# Substitutions in a minibinder against a DUF2059 domain-containing protein

The target is a DUF2059 domain-containing protein from Bacteroidota, and the sequence used here may represent a single domain of it.

Target sequence: MKKSLLILSFCVLSFSANAQNTSKSEKINQLLELTGSGKIGIQVMNQMMEHLKSSSSDSKAKIEFLEEFKKEVKAEDIQNMIIPIYDKYYTESDIDQLITFYNSPIGKKMIATMPQVMTESIIAGQAWGKQIVEKYQAKLKEKGNLEK

The site is a largely helical, hydrophobic surface rich in methionine, and the design set against it is a helical minibinder of 65 residues.

Starting binder: SKAREIIREIRRAMEENAGNPVGLYPAAQSLIDEFDDVDDDDDEEEALLALLQYILVTAVSFAAL

In silico complex, binder last:
Amino acid sequence: MKKSLLILSFCVLSFSANAQNTSKSEKINQLLELTGSGKIGIQVMNQMMEHLKSSSSDSKAKIEFLEEFKKEVKAEDIQNMIIPIYDKYYTESDIDQLITFYNSPIGKKMIATMPQVMTESIIAGQAWGKQIVEKYQAKLKEKGNLEK
Amino acid sequence: SKAREIIREIRRAMEENAGNPVGLYPAAQSLIDEFDDVDDDDDEEEALLALLQYILVTAVSFAAL
Repeated sequence: MKKSLLILSFCVLSFSANAQNTSKSEKINQLLELTGSGKIGIQVMNQMMEHLKSSSSDSKAKIEFLEEFKKEVKAEDIQNMIIPIYDKYYTESDIDQLITFYNSPIGKKMIATMPQVMTESIIAGQAWGKQIVEKYQAKLKEKGNLEK
Repeated sequence: SKAREIIREIRRAMEENAGNPVGLYPAAQSLIDEFDDVDDDDDEEEALLALLQYILVTAVSFAAL
């Protein structure tokens, strides 16, 4: 009887903890599916990987390695990695409110425009990065001239 | 070596752009272009793996927005 009571108590505790984590984690996963979090990560990776593949076009073995590397990265894996981070910083009530927001008309508009916003942000970042490199190159030339 | 120089640049870019996906992505394009010039077999694999890690960090950073 006392051994059976201890086993029963342990099982109840384990079930309660698992149910609690599963419920909030399921809501966070719902939120991430709704916003397309993992899909955005895959899109960003694919764009950079296509660039890397095109600069490696003379090496068939390297291209095959990069394709196999891409297969190891799934949207689900990215989202699963983010779930415990959201769990740390948001309450279940916060997650409920975010889900409600992204299901609203303005929330849906944000999601629908994300590909265009991301593309324009990448182009702006590329232009900005080019400016920084050119600025440092000009500073190096000025320093060389002054040392003459 | 060129491979060692690129590995240092990758680490610097990750530090400078921590939490800033918009900065991480343009730096990736430059690093990929520079990687094409690596021909030192001793460290080329290490540089490729560092670059792939940078790509994954960038992807996860965008996904977390």

All structures and binding effects described here are predicted by a model, and none is an experimental observation.

Binder helix 2 lies along target Val44, Met48 and Leu52, with hydrogen bonds to target Gln47 and His51. Binder helix 3 runs from target Lys62, across Phe65, Phe69, Met49 and Met45, to Ser37 and Tyr86. Each mutant is made from the best design so far, the incumbent, and compared with it. Substitutions are always in the binder.

Mutant 1. Gln29Asn and Asp33Leu change two helix 2 residues that hydrogen-bond to target His51, while Leu51Phe enlarges a helix 3 residue resting on target Leu52. The mutant scores far below the starting design. Phe51 still meets target Leu52, but Asn29 only grazes the histidine, Leu33 has no lasting partner, and binder Ala28 and Ile32 come away from target Met48. Losing both the hydrogen bonds and this packing probably loosens helix 2.

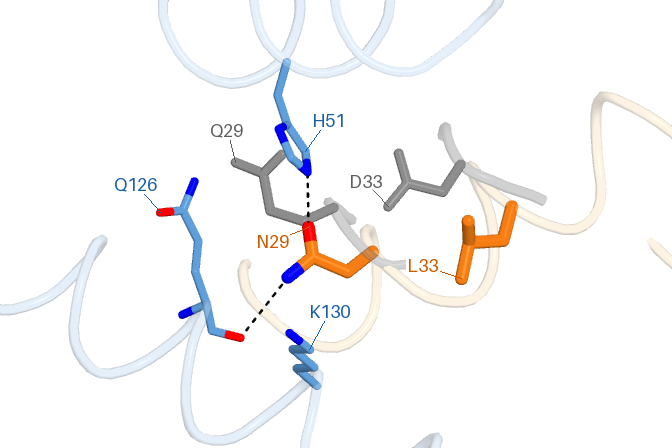
Gln29Asn and Asp33Leu near target His51, Gln126 and Lys130, with old side chains in gray, new ones in orange and target residues in blue. Each close-up shows one of several predicted models, with close polar atoms joined by dashes; the text follows the consensus of the predictions, so the two can differ.

Mutant 2. Phe35His replaces a ring lying against target Leu52, and Phe62Asp replaces one against target Val44 and Met118. Predicted affinity falls steeply. The model cannot place this binder reliably, so there are no new contacts to read. Both substitutions bring polar groups to nonpolar surfaces, and burying a carboxylate is likely to be especially costly.

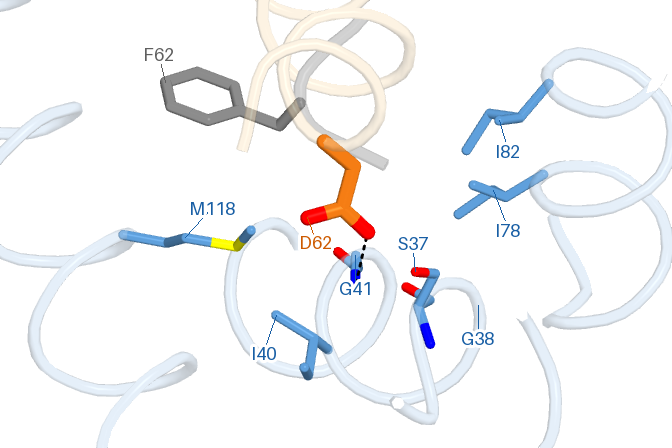
Phe62Asp among target residues including Ile40, Ile82 and Met118.

Mutant 3. Tyr25Met is paired with Ile55Val. The tyrosine contacts target Val44, Met48 and Ile122 and hydrogen-bonds to Gln47, while the isoleucine sits among target Met45, Met48 and Met49. Computed binding goes down. Met25 retains only target Met48, and Val55, a carbon smaller, no longer reaches target Met49. Both replacements are hydrophobic, which suggests that shape and reach matter here as well.

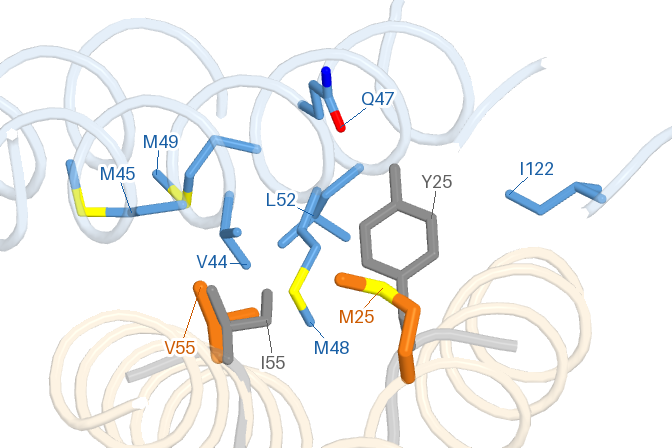
Ile55Val and Tyr25Met with target Val44, Met45, Gln47, Met48 and Met49.

Mutant 4. Gln29Asn again shortens the amide bonded to target His51, this time alongside Asp36Ala, which trims a side chain touching target Ser55. The pair scores above the starting design and becomes the incumbent. Asn29 keeps both its packing and its hydrogen bond with the histidine, while Ala36 hardly reaches the serine. Removing a partly buried charge may help, though the two effects are not separated. Since asparagine is acceptable here, the loss in mutant 1 probably involves its companions.

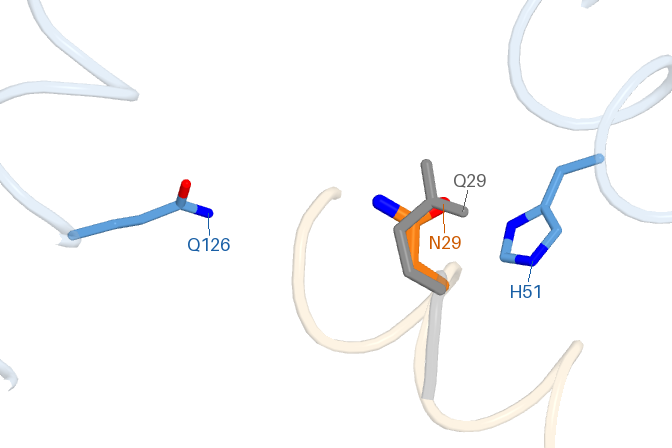
Gln29Asn beside target His51 and Gln126.

Mutant 5. The substitutions are Glu44Val, Leu52Ala and Leu65Ala. Binder Glu44 forms a salt bridge with target Lys62, binder Leu52 nestles among target Met49, Phe65, Leu66 and Phe69, and the terminal Leu65 brushes target Tyr86. This mutant is predicted to bind far worse, and its position on the target is uncertain. Alanine would leave the hydrophobic pocket around position 52 largely empty, a plausible cause, but the salt bridge is removed in the same step.

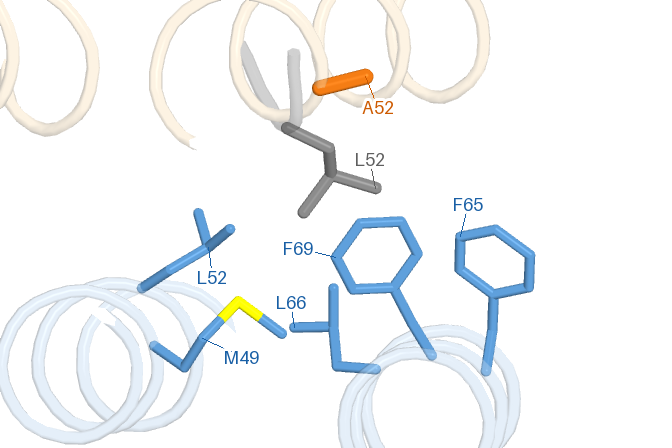
Leu52Ala laid onto the incumbent's pose, with target Met49, Leu52, Phe65, Leu66 and Phe69.

Mutant 6. Arg12Glu reverses a charge on helix 1, which has no stable contact there, and Ala36Asp restores the original residue where alanine just grazes target Ser55. Predicted affinity falls. Asp36 settles back against the serine, so a regained contact need not be an advantage. The result fits a preference for alanine at position 36, although the charge reversal could also contribute.

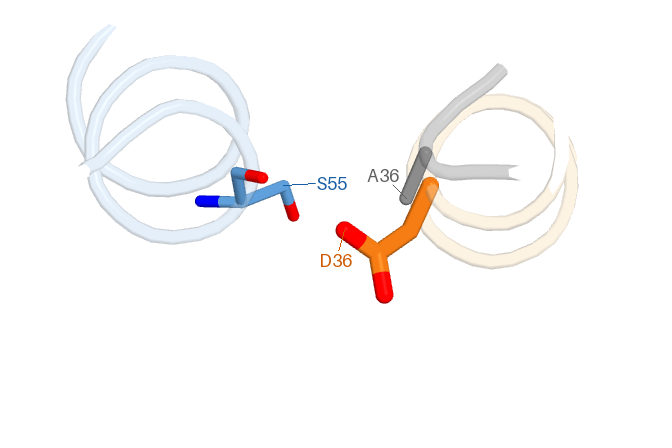
Ala36Asp next to target Ser55.

Mutant 7. Thr58Val, Ala59Pro and Ala63Val all lie late in helix 3. Thr58 touches target Met48, Ala59 fits against target Gly41 and Met45, and the backbone of Ala63 hydrogen-bonds to target Ser37. The mutant scores far below the incumbent, with no dependable binding geometry. Proline is the natural suspect, since it lacks the amide hydrogen a helix needs, but two added β-branched residues could also disturb this close approach.

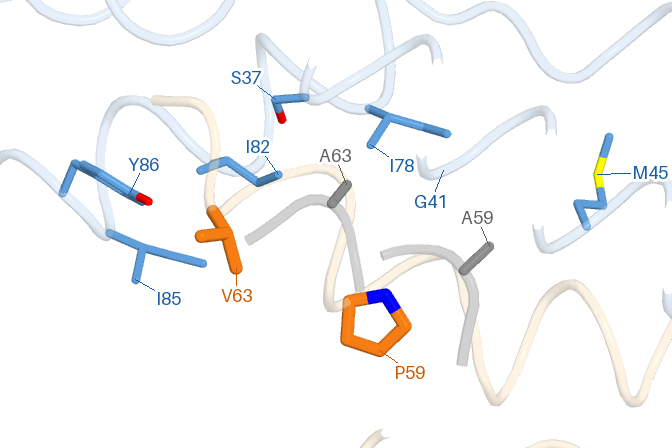
Ala59Pro and Ala63Val laid onto the incumbent's pose, near target Ser37, Gly41, Met45 and Ile82.

Mutant 8. Asn29His changes a partner of target His51, Phe62Ile changes the ring on target Val44, and Ala63Trp enlarges the residue whose backbone bonds to target Ser37. Computed binding goes down. His29 keeps the hydrogen bond and adds target Met48, Ile62 still meets the valine, and binder Val60 picks up target Met81. However, Trp63 loses the bond to the serine, and binder Ala64 loses its packing on target Ile82 and its backbone bond to Tyr86. The bulky indole may be lifting the end of the helix away.

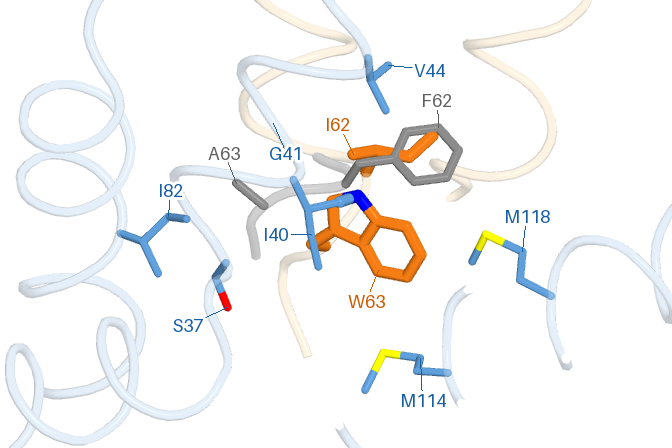
Ala63Trp and Phe62Ile with target Ser37, Val44, Ile82 and Met118.

Mutant 9. Phe35Met alters the contact with target Leu52, and Ile55Thr alters the residue amid target Met45, Met48 and Met49. There is a large fall in predicted affinity. Met35 finds no persistent partner, and Thr55 holds only target Met48. Binder Leu48 gains contacts with target Leu52 and Lys62, and binder Leu49 with target Phe65, without making up the difference. As in mutant 3, a smaller residue at position 55 seems to underfill the methionine cluster, and here it brings a hydroxyl too.

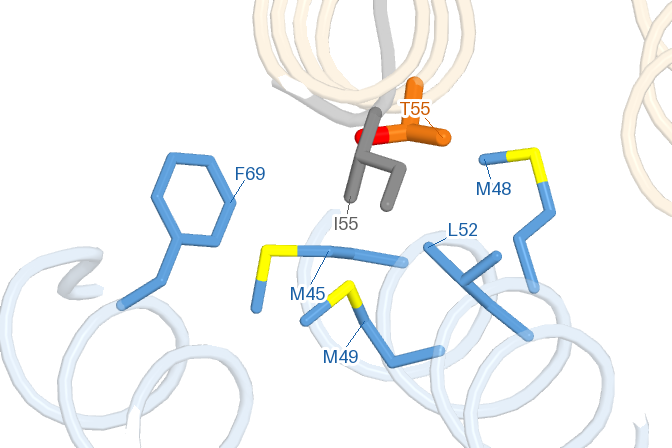
Ile55Thr among target Met45, Met48, Met49, Leu52 and Phe69.

Mutant 10. Tyr25Asp replaces the ring that covers target Val44 and Met48 and bonds to Gln47, while Asp33Ser shortens a hydrogen-bond partner of target His51. The result scores far below the incumbent, and the model settles on no trustworthy complex. I would infer that aspartate is a poor cover for this nonpolar patch, and serine may be too short to reach the histidine.

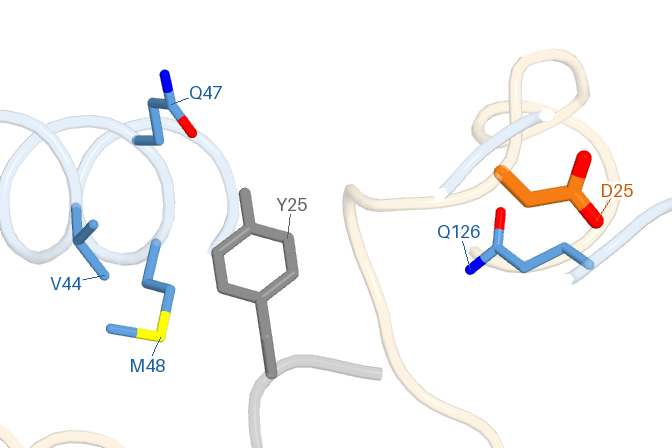
Tyr25Asp laid onto the incumbent's pose, with target Val44, Gln47, Met48 and Gln126.

Mutant 11. Glu9Lys changes a helix 1 residue with no regular target contact, and Leu65Gln changes the last residue, which skims target Tyr86. Predicted affinity rises, and both substitutions join Asn29 and Ala36 in the incumbent. Lys9 stays clear of the interface, and Gln65 only brushes target Tyr86 and Met118. The contacts do not explain the gain.

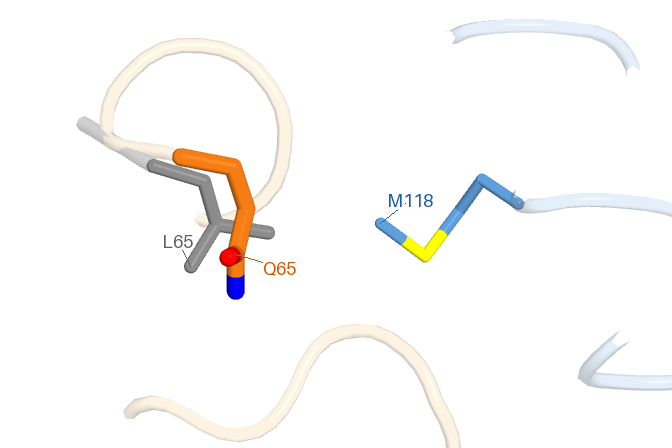
Leu65Gln near target Met118.

Mutant 12. Ile32Val shortens a side chain spanning target Met48, His51 and Leu52, and Leu48Met exchanges one resting on target Phe65. The mutant is predicted to bind worse. The new methionine keeps that contact and also reaches target Lys62, but Val32 lets go of target Met48. Thinner packing on this central target residue is the likelier cause.

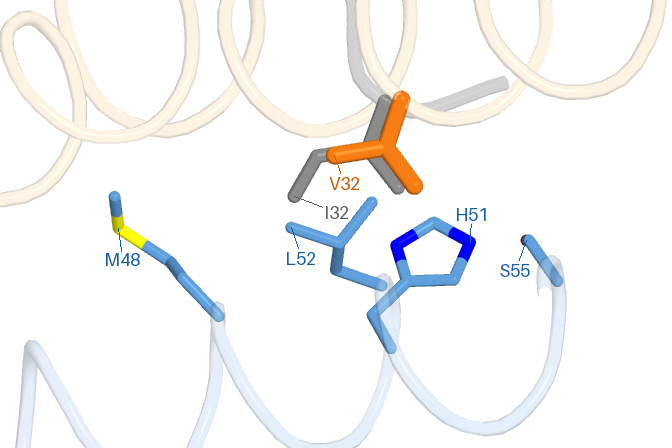
Ile32Val with target Met48, His51, Leu52 and Ser55.

Mutant 13. Val60Phe enlarges the residue on target Met81, and Ala63Ile enlarges the one whose backbone bonds to target Ser37. Computed binding goes down sharply. Phe60 moves to target Ile78 and Ile82, and Ile63 touches those residues as well as Ser37 and Gly41. Yet the bond to the serine is gone, and binder Ala64 again parts from target Ile82 and Tyr86. Taken with mutant 8, this suggests that bulk at position 63 keeps the backbone from its hydrogen-bond partners.

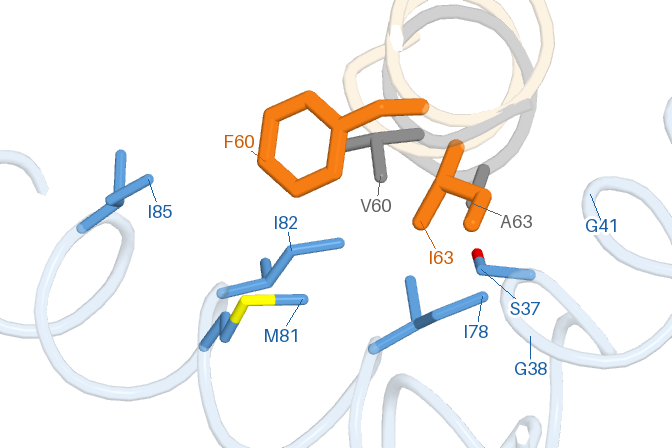
Ala63Ile and Val60Phe with target Ser37, Gly41, Ile78, Met81 and Ile82.

Mutant 14. Pro21Leu, at a position without a stable target contact, comes with Thr58Phe, where threonine leans on target Met48. This pair scores far below the incumbent. Leu21 remains unengaged, Phe58 covers target Val44 and Met48, and binder Val60 and Phe62 gain target Ile78 and Ile40, respectively. Meanwhile binder Tyr25 loses target Val44 and its bond to Gln47, and binder Ile55 loses target Met49. The new ring appears to compete with the tyrosine for space and shift the surrounding fit.

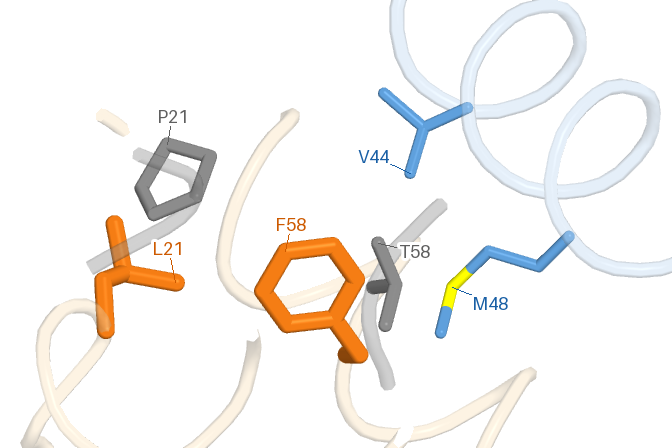
Thr58Phe and Pro21Leu with target Val44 and Met48.

Mutant 15. Tyr25Met and Thr58Trp change two residues that share target Met48, the tyrosine also engaging target Val44 and Gln47. Predicted affinity falls a long way. Trp58 lies on target Val44 and Met48, Met25 touches only target Ile122, and binder Ile55 once more loses target Met49. That loss accompanies both aromatic replacements at position 58, so a large ring there may prop helix 3 away from the methionines.

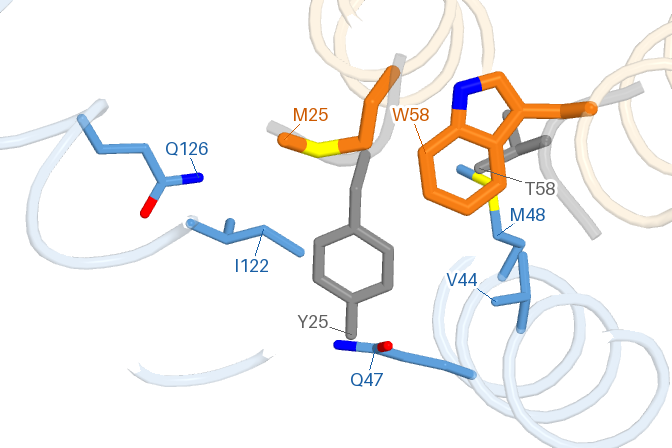
Tyr25Met and Thr58Trp with target Val44, Gln47, Met48 and Ile122.

Mutant 16. Asn29His, Ile32His and Leu51Trp are made together. Asn29 bonds to target His51, Ile32 contacts target Met48, His51 and Leu52, and binder Leu51 meets that same leucine. The mutant is predicted to bind much worse. His32 hydrogen-bonds to target Ser55 and the backbone of His51 but leaves Met48, while Trp51 stays on the leucine. His29 now only grazes target Gln126, and binder Asp33 loses its bond to target His51. The new polar contacts apparently cannot replace the old arrangement. His29 keeps its bond in mutant 8, so its neighbours probably drive the displacement here.

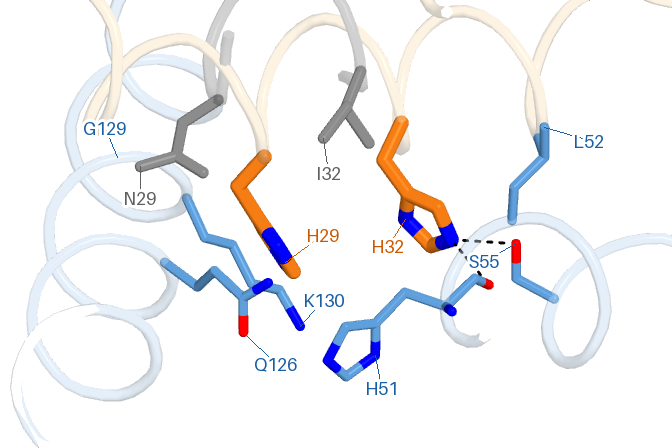
Ile32His and Asn29His, with the incumbent laid onto the mutant's pose, near target His51, Leu52, Ser55 and Gln126.

Mutant 17. The substitutions are Pro26Leu, Asp42Glu and Val60Ile. Pro26 lightly touches target Ile122 and Gln126, Asp42 lies in a loop off the interface, and Val60 rests on target Met81. Computed binding goes up, and all three pass into the incumbent. Leu26 now packs against target Gln126, Ile60 keeps the methionine, and Glu42 has no lasting partner. A fuller fit at the rim or the removal of a helical proline could explain the gain, but no substitution is tested alone.

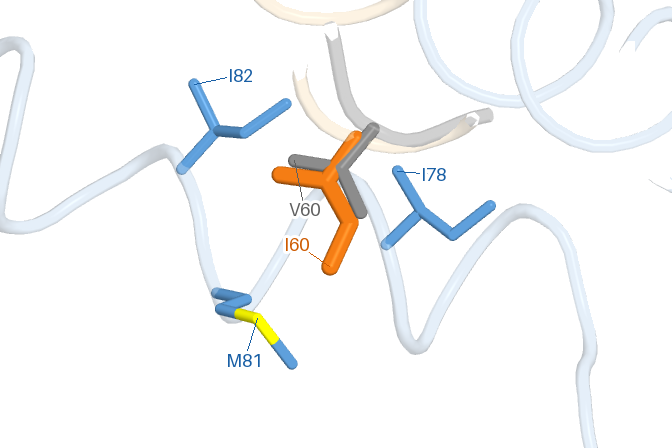
Val60Ile with target Ile78, Met81 and Ile82.

Mutant 18. Leu49His changes a residue in glancing contact with target Phe65, and Leu56His changes one lying on target Phe69 and Val73. The mutant scores below the incumbent. His49 makes no sustained contact, while His56 keeps the leucine's partners. With so little change in contacts, the cost may come from setting a polar imidazole against a nonpolar surface.

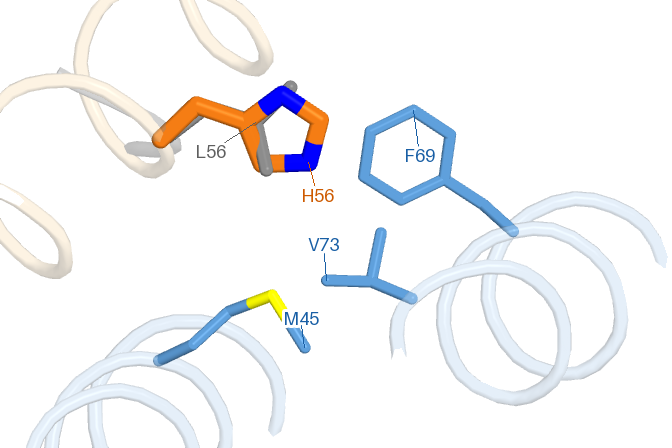
Leu56His with target Met45, Phe69 and Val73.

The best design is mutant 17, which carries Glu9Lys, Pro26Leu, Gln29Asn, Asp36Ala, Asp42Glu, Val60Ile and Leu65Gln. It is predicted to bind far better than the starting design, and its interface is modelled with confidence.

Final binder: SKAREIIRKIRRAMEENAGNPVGLYLAANSLIDEFADVDDDEDEEEALLALLQYILVTAISFAAQ

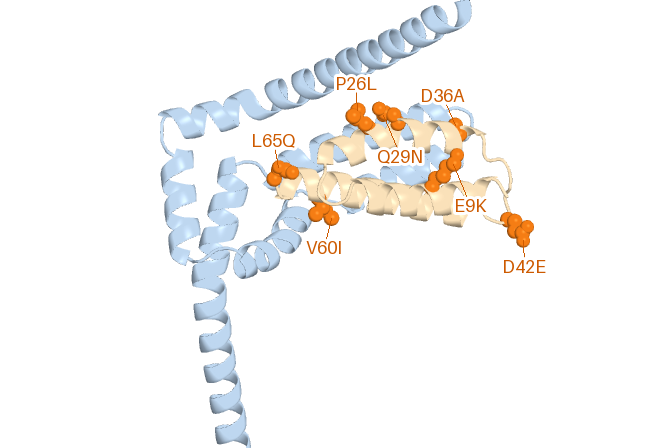
The whole final complex, with the target in pale blue, the binder in pale orange and side chains that differ from the start as orange spheres.

The predictions favor a binder that keeps a closely fitted hydrophobic core and varies at the edges, although each positional preference is inferred from combined substitutions. On helix 3, that means leucines at 52 and 56 against the surface around target Phe69, isoleucine at 55 among the target methionines, and phenylalanine at 62 over target Val44 and Met118. On helix 2, it means tyrosine at 25 and isoleucine at 32 over target Met48, with phenylalanine at 35 on target Leu52.

Around this core, the favored designs keep hydrogen bonds from binder Tyr25 to target Gln47 and from binder Asn29 and Asp33 to target His51, along with the salt bridge from binder Glu44 to target Lys62. Small residues at 58, 59 and 63 appear to let helix 3 lie close enough for its backbone to reach target Ser37 and Tyr86. At the rim, the best design has leucine at 26, alanine at 36, isoleucine at 60 and glutamine at 65. The predictions argue against shortening the core side chains or making them polar, against proline within helix 3, and against bulk at 58 or 63, even where it creates new contacts.